The site on RNA polymerase sigma factor SigI, from Mycobacteriaceae, posed a problem of mixed chemistry. Its largely helical surface set alanines, valines and leucines among polar side chains and charges of both signs. An antibody Fv had to cover the nonpolar parts while compensating any charged group that it cut off from water. All structures and binding outcomes described here were computed, with none measured.

Target sequence: MAGAAPAAVGVDAAEHRQVTDAFITACANGDLAALASVLDPSVWGVGTVLTDPALRQVNHGRHDVATNLLRYLGPGATVVSAAEPVLLAYDRRRLFAVVVLTIRDGLVLKIEATADPSARTQ

Starting Fv: VH: QVQLVESGGGVVKPGGSLRVSCVVSGFTIYDYAMHWVRQAPGKGLEWVSSIGEFEDPTNYAESVKGRFTISRDNAKNSLYLQMNSLRAEDTAVYYCARNRYRPSRGSWLDPWGQGTLVTVSS VL: QAVVTQPPSVSGAPGQRVIISCTGSGSSIEASNYVHWYQQLPGTAPKLLIYGNNKRPSGVPDRFSGSKSGTSASLAITGLQAEDEADYYCQSAGSSYTLVFGGGTKLTVL

Co-folded model of the target and the binder:
């Protein structure tokens, strides 16, 4: 529901796009320091890996979240912005993950991801 | 609440060495790049050095390169500046400061310590 | 390397408005760069006054405002008060993890 909360004066579309672009660029470069710099110190992430049974992972804090993000979204993956706040991650040309960012006060506060490892080549 | 306290300043002869320290409370330096900034008596602010979060890239002003070494001890929540081969022009109040960053706003310093005076005098 | 220039002094009477300029050479204060401002009261450490061109941190009165146009940034102080007498510094980013300060402006309240 983009634009459903116009009273959210602390985050606008340009700011969200700048944060998202910095996130994507850091992932593409495999740059841990750059990636951590766009994360709120209280950042947390939840990932669901679609194995059988499905595996849920929760990470807290800039270092652990950034390290885990680069494991999946670093060089070798292509991360692109779709409809805000959704990012899509591809291995070559196969979609393997959907990532949703929650941005507060110009930093990423929460990352929610669902990944299908069977979509990645071995 | 948040506090940066510098110490270790004093009088030293040219060619001598001195180590200044910055002890931080109210936040963990692990999450932030940190800086030293100095101010000679009656003069403006001069950036001296920075150290990154956990990739620990270090940077130095040309005027101090090769003579000064910035370091951090995350377990003690402390920042250090080792100053060797000191010169009269190094006489200044030395401030430590926390780097803040937003992709949408750049990099700035907040908060600052109150500084420690280093006097290089024969 | 980027150079940032400020007037060495500016003055105003109580209640008046003053503007302190910050002008860059090279790419330090171009459209995509951000300028930050610090206030240094006599005998004290610098304190963040404005960040990201125009944002005020909590506790800074709204009579302080910042703006940026092209290679020039400005700090405006309205309703000038005696306690505003201080040194003011602008700052931009240098290369990765480096910073550039302007030379500082002494504000005198007449």
């Amino acid at each position: 529901m983009a634009g459903a909360a116009p009273a959210a004066v602390g985050v606008d579309a340009a700011e969200h796009r700048q944060v998202t672009d910095a996130f994507i660029t850091a992932c593409a470069n495999g740059d841990l320091a750059a990636l951590a710099s766009v994360l709120d110190p209280s950042v947390w992430g939840v990932g669901t890996v679609l194995t059988d049974p499905a595996l849920r992972q929760v990470n807290h804090g800039r270092h652990d979240v950034a390290t885990n993000l680069l494991r999946y979204l670093g060089p070798g993956a292509t991360v692109v912005s779709a409809a805000e706040p959704v990012l899509l991650a591809y291995d070559r040309r196969r979609l393997f993950a959907v990532v949703v960012l929650t941005i507060r006060d110009g930093l990423v506060l929460k990352i929610e991801a669902t990944a299908d490892p069977s979509a990645r080549t071995q | 609440q948040v506090q940066l306290v510098e110490s270790g300043g004093g009088v030293v002869k040219p060619g001598g060495s001195l180590r200044v320290s910055c002890v931080v409370s109210g936040f963990t330096i692990y999450d932030y790049a940190m800086h030293w900034v100095r101010q000679a008596p009656g003069k403006g602010l001069e950036w001296v050095s920075s150290i990154g979060e956990f990739e620990d890239p270090t940077n130095y002003a040309e005027s101090v390169k090769g003579r000064f070494t910035i370091s951090r001890d995350n377990a003690k929540n402390s920042l250090y500046l080792q100053m060797n081969s000191l010169r009269a022009e190094d006489t200044a109040v030395y401030y430590c400061a926390r780097n803040r960053y937003r992709p949408s706003r750049g990099s700035w310093l907040d908060p600052w310590g109150q500084g420690t005076l280093v006097t290089v005098s024969s | 390397q980027a150079v940032v220039t400020q007037p060495p002094s500016v003055s105003g009477a109580p209640g008046q408005r003053v503007i302190i300029s910050c002008t860059g050479s090279g790419s330090s204060i171009e459209a995509s760069n951000y300028v930050h401002w610090y206030q240094q009261l006599p005998g004290t450490a610098p304190k963040l006054l404005i960040y990201g061109n125009n944002k005020r941190p909590s506790g800074v009165p709204d009579r302080f405002s910042g703006s940026k146009s092209g290679t020039s940034a400005s700090l405006a102080i309205t309703g000038l008060q005696a306690e505003d007498e201080a040194d003011y510094y602008c700052q931009s980013a240098g290369s990765s993890y480096t910073l550039v300060f302007g030379g500082g402006t002494k504000l005198t309240v007449l």

Residues are numbered sequentially along each chain, and those of the antibody are marked heavy or light. At the start, heavy CDR-H3 reached target residues from E15 to L107, heavy CDR-H1 and CDR-H2 met the area around target R62, and light Y34 hydrogen-bonded to target Q18. Each mutant was made from, and compared with, the best design so far, called the parent.

## Mutant 1: heavy Y101H/S104D

In CDR-H3, heavy Y101 rested against target S37, while heavy S104 hydrogen-bonded to target E15 and touched Q18. Swapping them for histidine and aspartate hurt predicted binding badly. No reliable pose emerged, so new contacts could not be assigned. An aspartate beside target E15 may have been repelled, but its effect could not be separated from the loss of tyrosine.

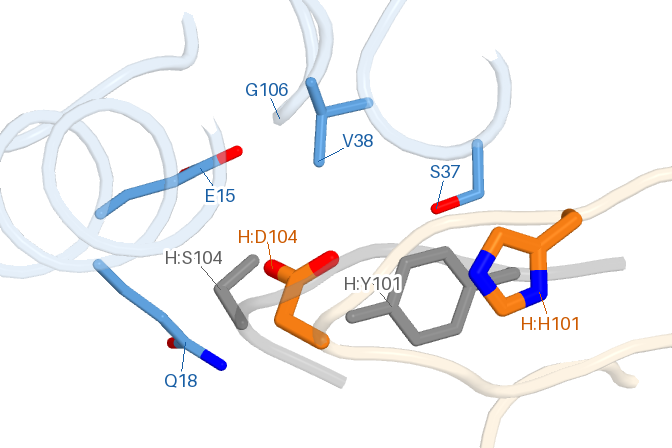
Heavy Y101H/S104D near target E15, Q18 and S37, with old side chains gray, new ones orange and target residues blue. Throughout, dashed lines are the polar contacts of just the one model drawn; the text goes by what most predictions agree on, which may be fewer bonds.

## Mutant 2: heavy F54V/R102F

Heavy F54, in CDR-H2, lay against target L32, A36 and H63. Heavy R102, in CDR-H3, held target D105 by a salt bridge and a hydrogen bond to its backbone, and touched target G106 and L107. This mutant lost much of its predicted affinity and could not be placed with confidence. Valine probably covered less surface, and phenylalanine could supply neither of arginine's polar bonds.

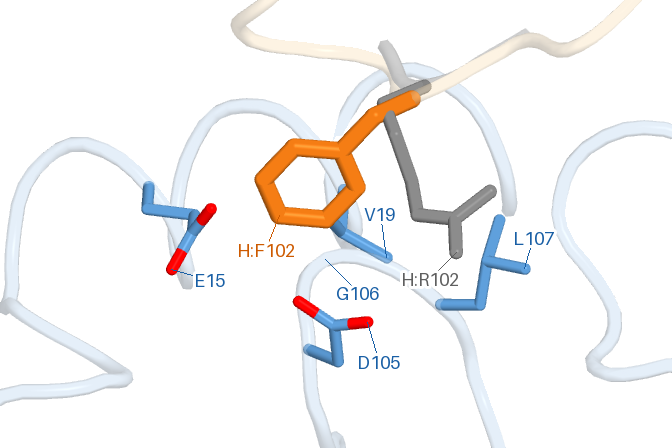
Heavy R102F, overlaid on the parent's pose, near target D105, G106 and L107.

## Mutant 3: heavy S104L, light Y97D

Leucine replaced the serine bonded to target E15, and aspartate replaced a CDR-L3 tyrosine that grazed target A33. Following these swaps, the target was expected to be bound far more weakly than by the parent. The pose was uncertain. Crowding by leucine and an unpaired charge near target A33 were both plausible causes.

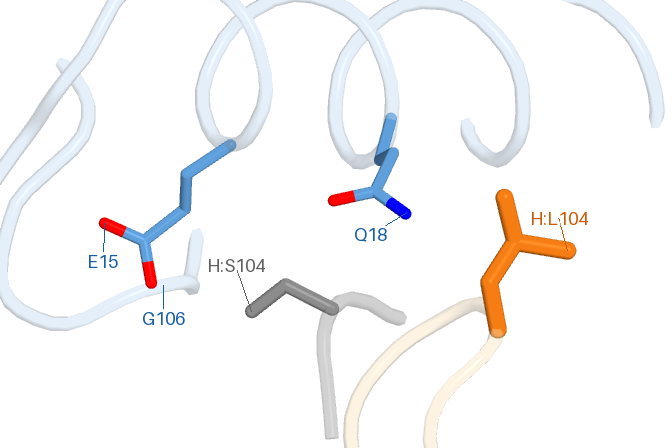
Heavy S104L, overlaid on the parent's pose, near target E15, Q18 and G106.

## Mutant 4: heavy Y30F/R102K

Heavy Y30, in CDR-H1, only brushed target H63, while heavy R102 paired with target D105. After these conservative swaps, modelled binding appeared about unchanged, and the parent was retained.

Heavy F30 lay against target H63 and made a backbone hydrogen bond to it. Heavy K102 preserved both polar bonds to target D105, suggesting that either long, positive side chain could serve.

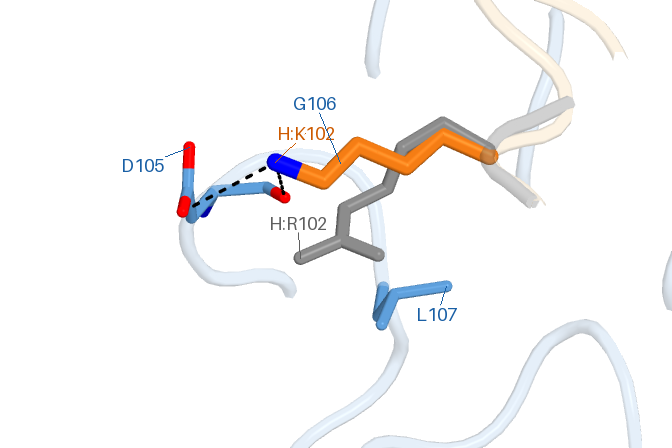
Heavy R102K beside target D105, G106 and L107.

## Mutant 5: heavy S104A, light S96L

Heavy S104 contacted target E15 and Q18, whereas light S96, in CDR-L3, had no lasting partner. Swapping them for alanine and leucine helped predicted binding, and this mutant became the parent.

Heavy A104 gave up the hydrogen bond but still touched both neighbours. Light L96 reached target A33 and S37, and heavy E53 settled against target R62. The added nonpolar contact may have outweighed an exposed hydrogen bond, although neither swap was tested alone.

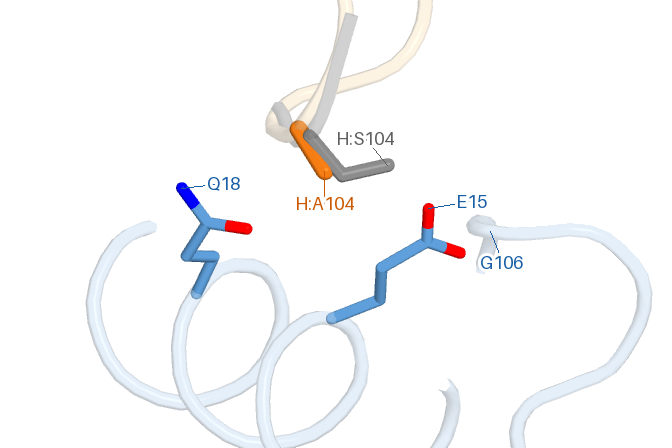
Heavy S104A beside target E15, Q18 and G106.

## Mutant 6: heavy Y101Q

Glutamine replaced the tyrosine lying against target S37. This single mutant suffered a large loss of predicted affinity.

Heavy Q101 still touched target S37 and even hydrogen-bonded to its backbone. Heavy Y30 and D31 gained contacts, while heavy E53 lost its packing against target R62. These changes did not explain the result. The broad, rigid ring may have supported the loop in a way that flexible glutamine could not.

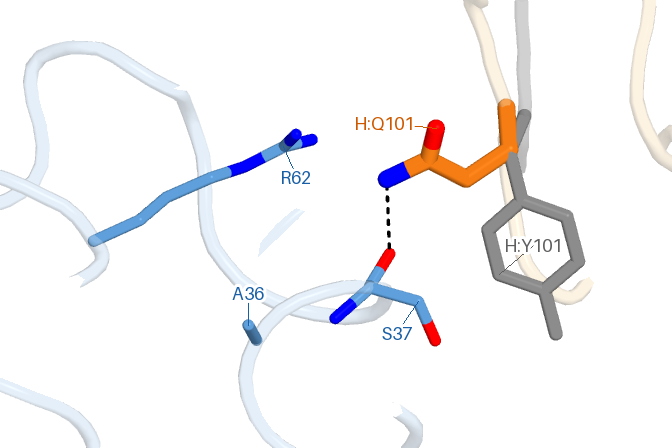
Heavy Y101Q near target A36, S37 and R62.

## Mutant 7: heavy Y101D, light Y34L

Two tyrosines were swapped, heavy Y101 beside target S37 and light Y34 in CDR-L1, which now only skimmed target Q18. The target was predicted to be held much less well than by the parent. No dependable pose was obtained. Loss of the heavy-chain ring was a likely contributor, given the glutamine result, though the light swap may have added harm.

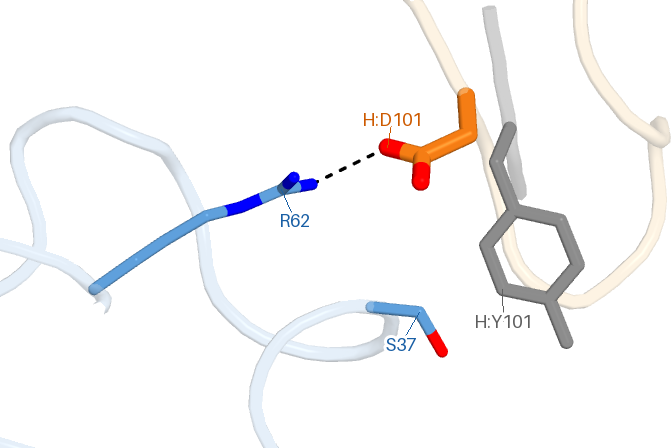
Heavy Y101D near target S37 and R62.

## Mutant 8: heavy E53L

Heavy E53, in CDR-H2, leaned on target R62 and formed a salt bridge with it. After the swap to leucine, computed binding improved, and the mutant became the parent.

Heavy L53 met target A36, while light L96 lost contact with target A33. The salt bridge had probably been worth little after the cost of stripping water from its charges, whereas leucine could bury nonpolar surface against the alanine.

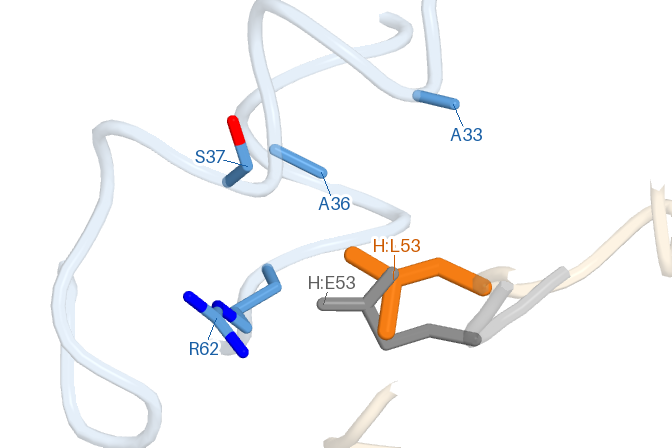
Heavy E53L near target A33, A36, S37 and R62.

## Mutant 9: heavy T28S/E55S

Neither heavy T28, in CDR-H1, nor heavy E55, in CDR-H2, touched the target consistently. Changing both to serine helped predicted binding, and both swaps were carried forward.

The serines made no steady contact either. Elsewhere, heavy Y30 gained a backbone hydrogen bond to target H63, heavy Y32 reached target P41, and heavy L53 replaced heavy F54 against target R62. The benefit was presumably indirect, through loop shape or reduced negative charge, and could not be assigned to one swap.

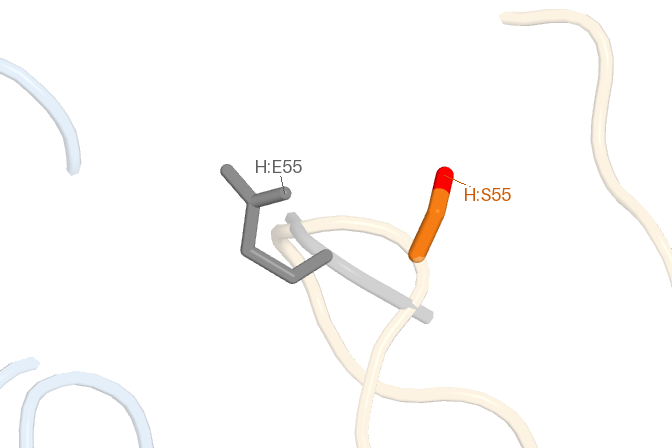
Heavy E55S, with no target residue near enough to be drawn.

## Mutant 10: light L96I

Light L96 now lay against target A33 and A34. The isoleucine mutant roughly kept its predicted affinity and was not adopted.

Light I96 touched target A34 and S37. Light Y97 gained hydrogen bonds to target S37 and the A33 backbone, and heavy F54 reached target A33. This patch seemed to accept either aliphatic shape, with no net reward for the extra bonds.

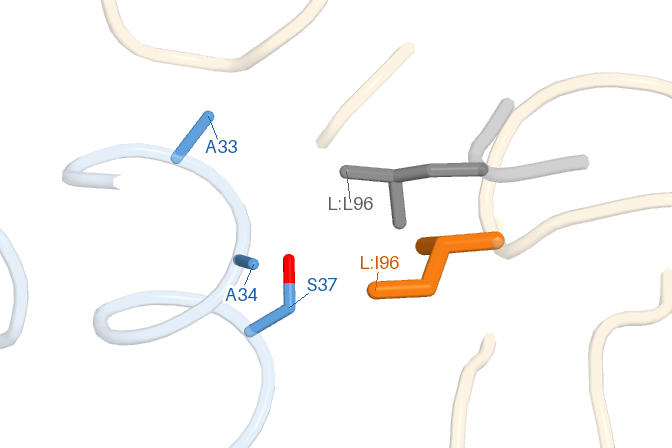
Light L96I beside target A33, A34 and S37.

## Mutant 11: heavy Y32V/R102D

Heavy Y32, in CDR-H1, rested on target P41, and heavy R102 bridged to target D105. With valine and aspartate in their places, the target was expected to be bound far worse than by the parent. The complex could not be modelled reliably. Charge reversal probably set acid against acid, and valine may also have fallen short of the proline.

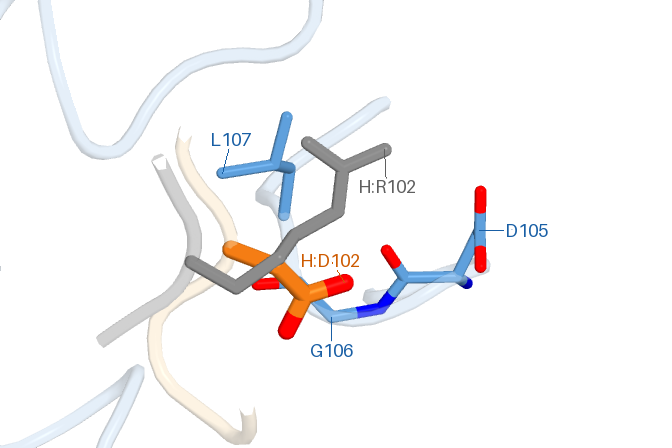
Heavy R102D, overlaid on the parent's pose, near target D105, G106 and L107.

## Mutant 12: heavy Y101N/R102Y

These adjacent swaps replaced the ring against target S37 and the cation paired with target D105. Modelled binding afterwards was sharply reduced.

Heavy N101 hydrogen-bonded to target R62 and the S37 backbone, while heavy Y102 touched only target G106. Heavy P103 traded target A22 for G106 and L107, and heavy A104 left target E15. The new hydrogen bonds apparently could not offset the missing ring, the lost salt bridge and the altered loop packing.

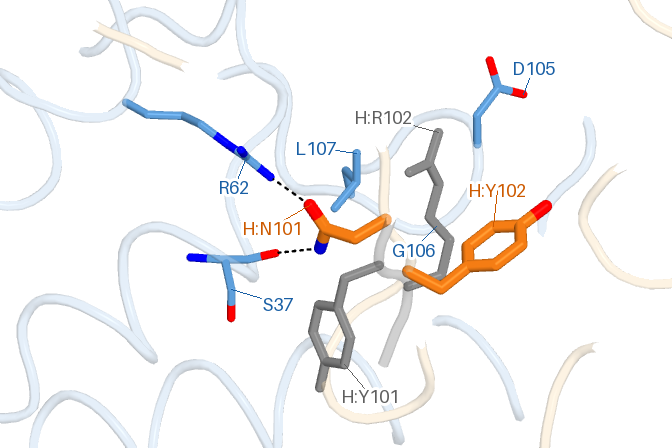
Heavy Y101N/R102Y near target S37, R62, D105, G106 and L107.

## Mutant 13: heavy Y32F/R102N

One swap removed the hydroxyl from the ring on target P41, and the other made the partner of target D105 shorter and neutral. Together they hurt predicted binding.

Heavy F32 stayed on the proline. Heavy N102 still touched target G106 and L107 but no longer bonded to D105, and heavy A104 lost target Q18. Since the ring contact survived, the missing bonds to the aspartate were the likelier cause.

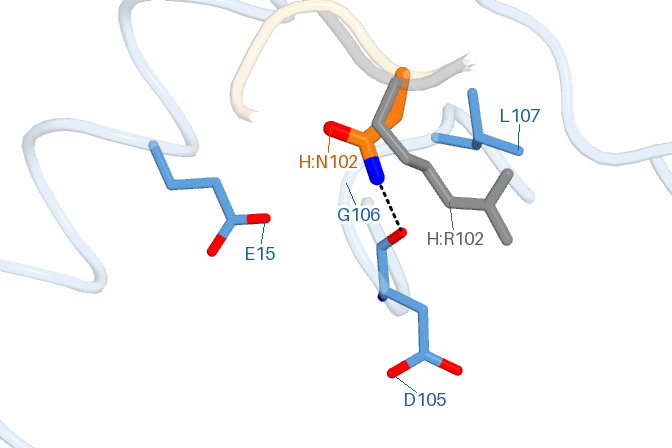
Heavy R102N near target E15, D105, G106 and L107.

## Mutant 14: heavy D31P, light Y97H

Heavy D31 made a backbone hydrogen bond to target R62, and light Y97 lightly brushed target A33 and S37. This mutant lost a great deal of predicted affinity.

Heavy P31 kept the bond and pressed against target P41 and R62, while light H97 found no stable contact. Heavy Y30 and L53 both let go of target H63. Proline may have distorted CDR-H1, but the histidine could have shared the blame.

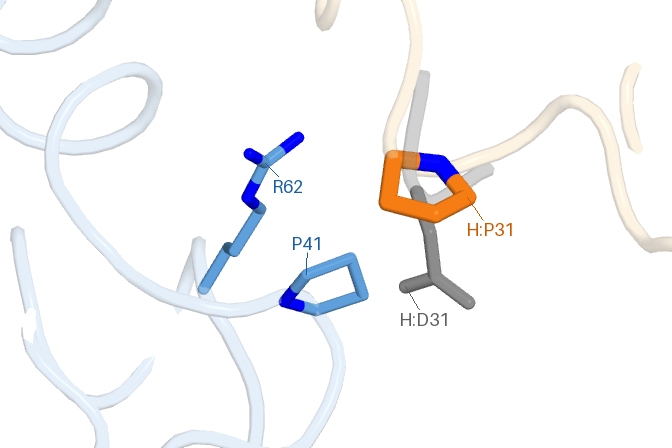
Heavy D31P beside target P41 and R62.

## The resulting design and the site's preferences

The best design was mutant 9, carrying heavy T28S/E53L/E55S/S104A and light S96L. It was predicted to bind far better than the starting Fv, with a confidently modelled interface.

Final Fv: VH: QVQLVESGGGVVKPGGSLRVSCVVSGFSIYDYAMHWVRQAPGKGLEWVSSIGLFSDPTNYAESVKGRFTISRDNAKNSLYLQMNSLRAEDTAVYYCARNRYRPARGSWLDPWGQGTLVTVSS VL: QAVVTQPPSVSGAPGQRVIISCTGSGSSIEASNYVHWYQQLPGTAPKLLIYGNNKRPSGVPDRFSGSKSGTSASLAITGLQAEDEADYYCQSAGSLYTLVFGGGTKLTVL

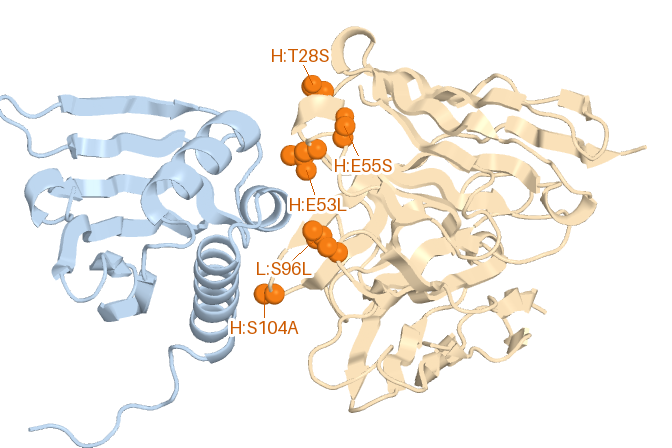
The final complex, with the target pale blue, the antibody pale orange and side chains changed from the start as orange spheres.

The predictions favored a CDR-H3 with tyrosine at heavy 101 against target S37, followed by a long cation, arginine or lysine, facing target D105. Heavy P103, never varied, covered target V19, A22 and V38. A small residue suited heavy 104, beside target E15 and Q18, whose polar partners in the final model were heavy R105 and light Y34 respectively.

Along the target helix from L32 to S37, the predictions favored nonpolar side chains: leucine over glutamate at heavy 53, the retained heavy F54, and leucine or isoleucine at light 96. Heavy Y30, D31 and Y32 completed the interface at target H63, R62 and P41.

The models argued most clearly against replacing heavy Y101 with a smaller polar residue or removing the positive charge at heavy 102. Bulk or acid at heavy 104 and proline at heavy 31 were also suspect, though each was seen only alongside another swap. Overall, they rewarded nonpolar coverage and one well-placed charge pair more consistently than added hydrogen bonds.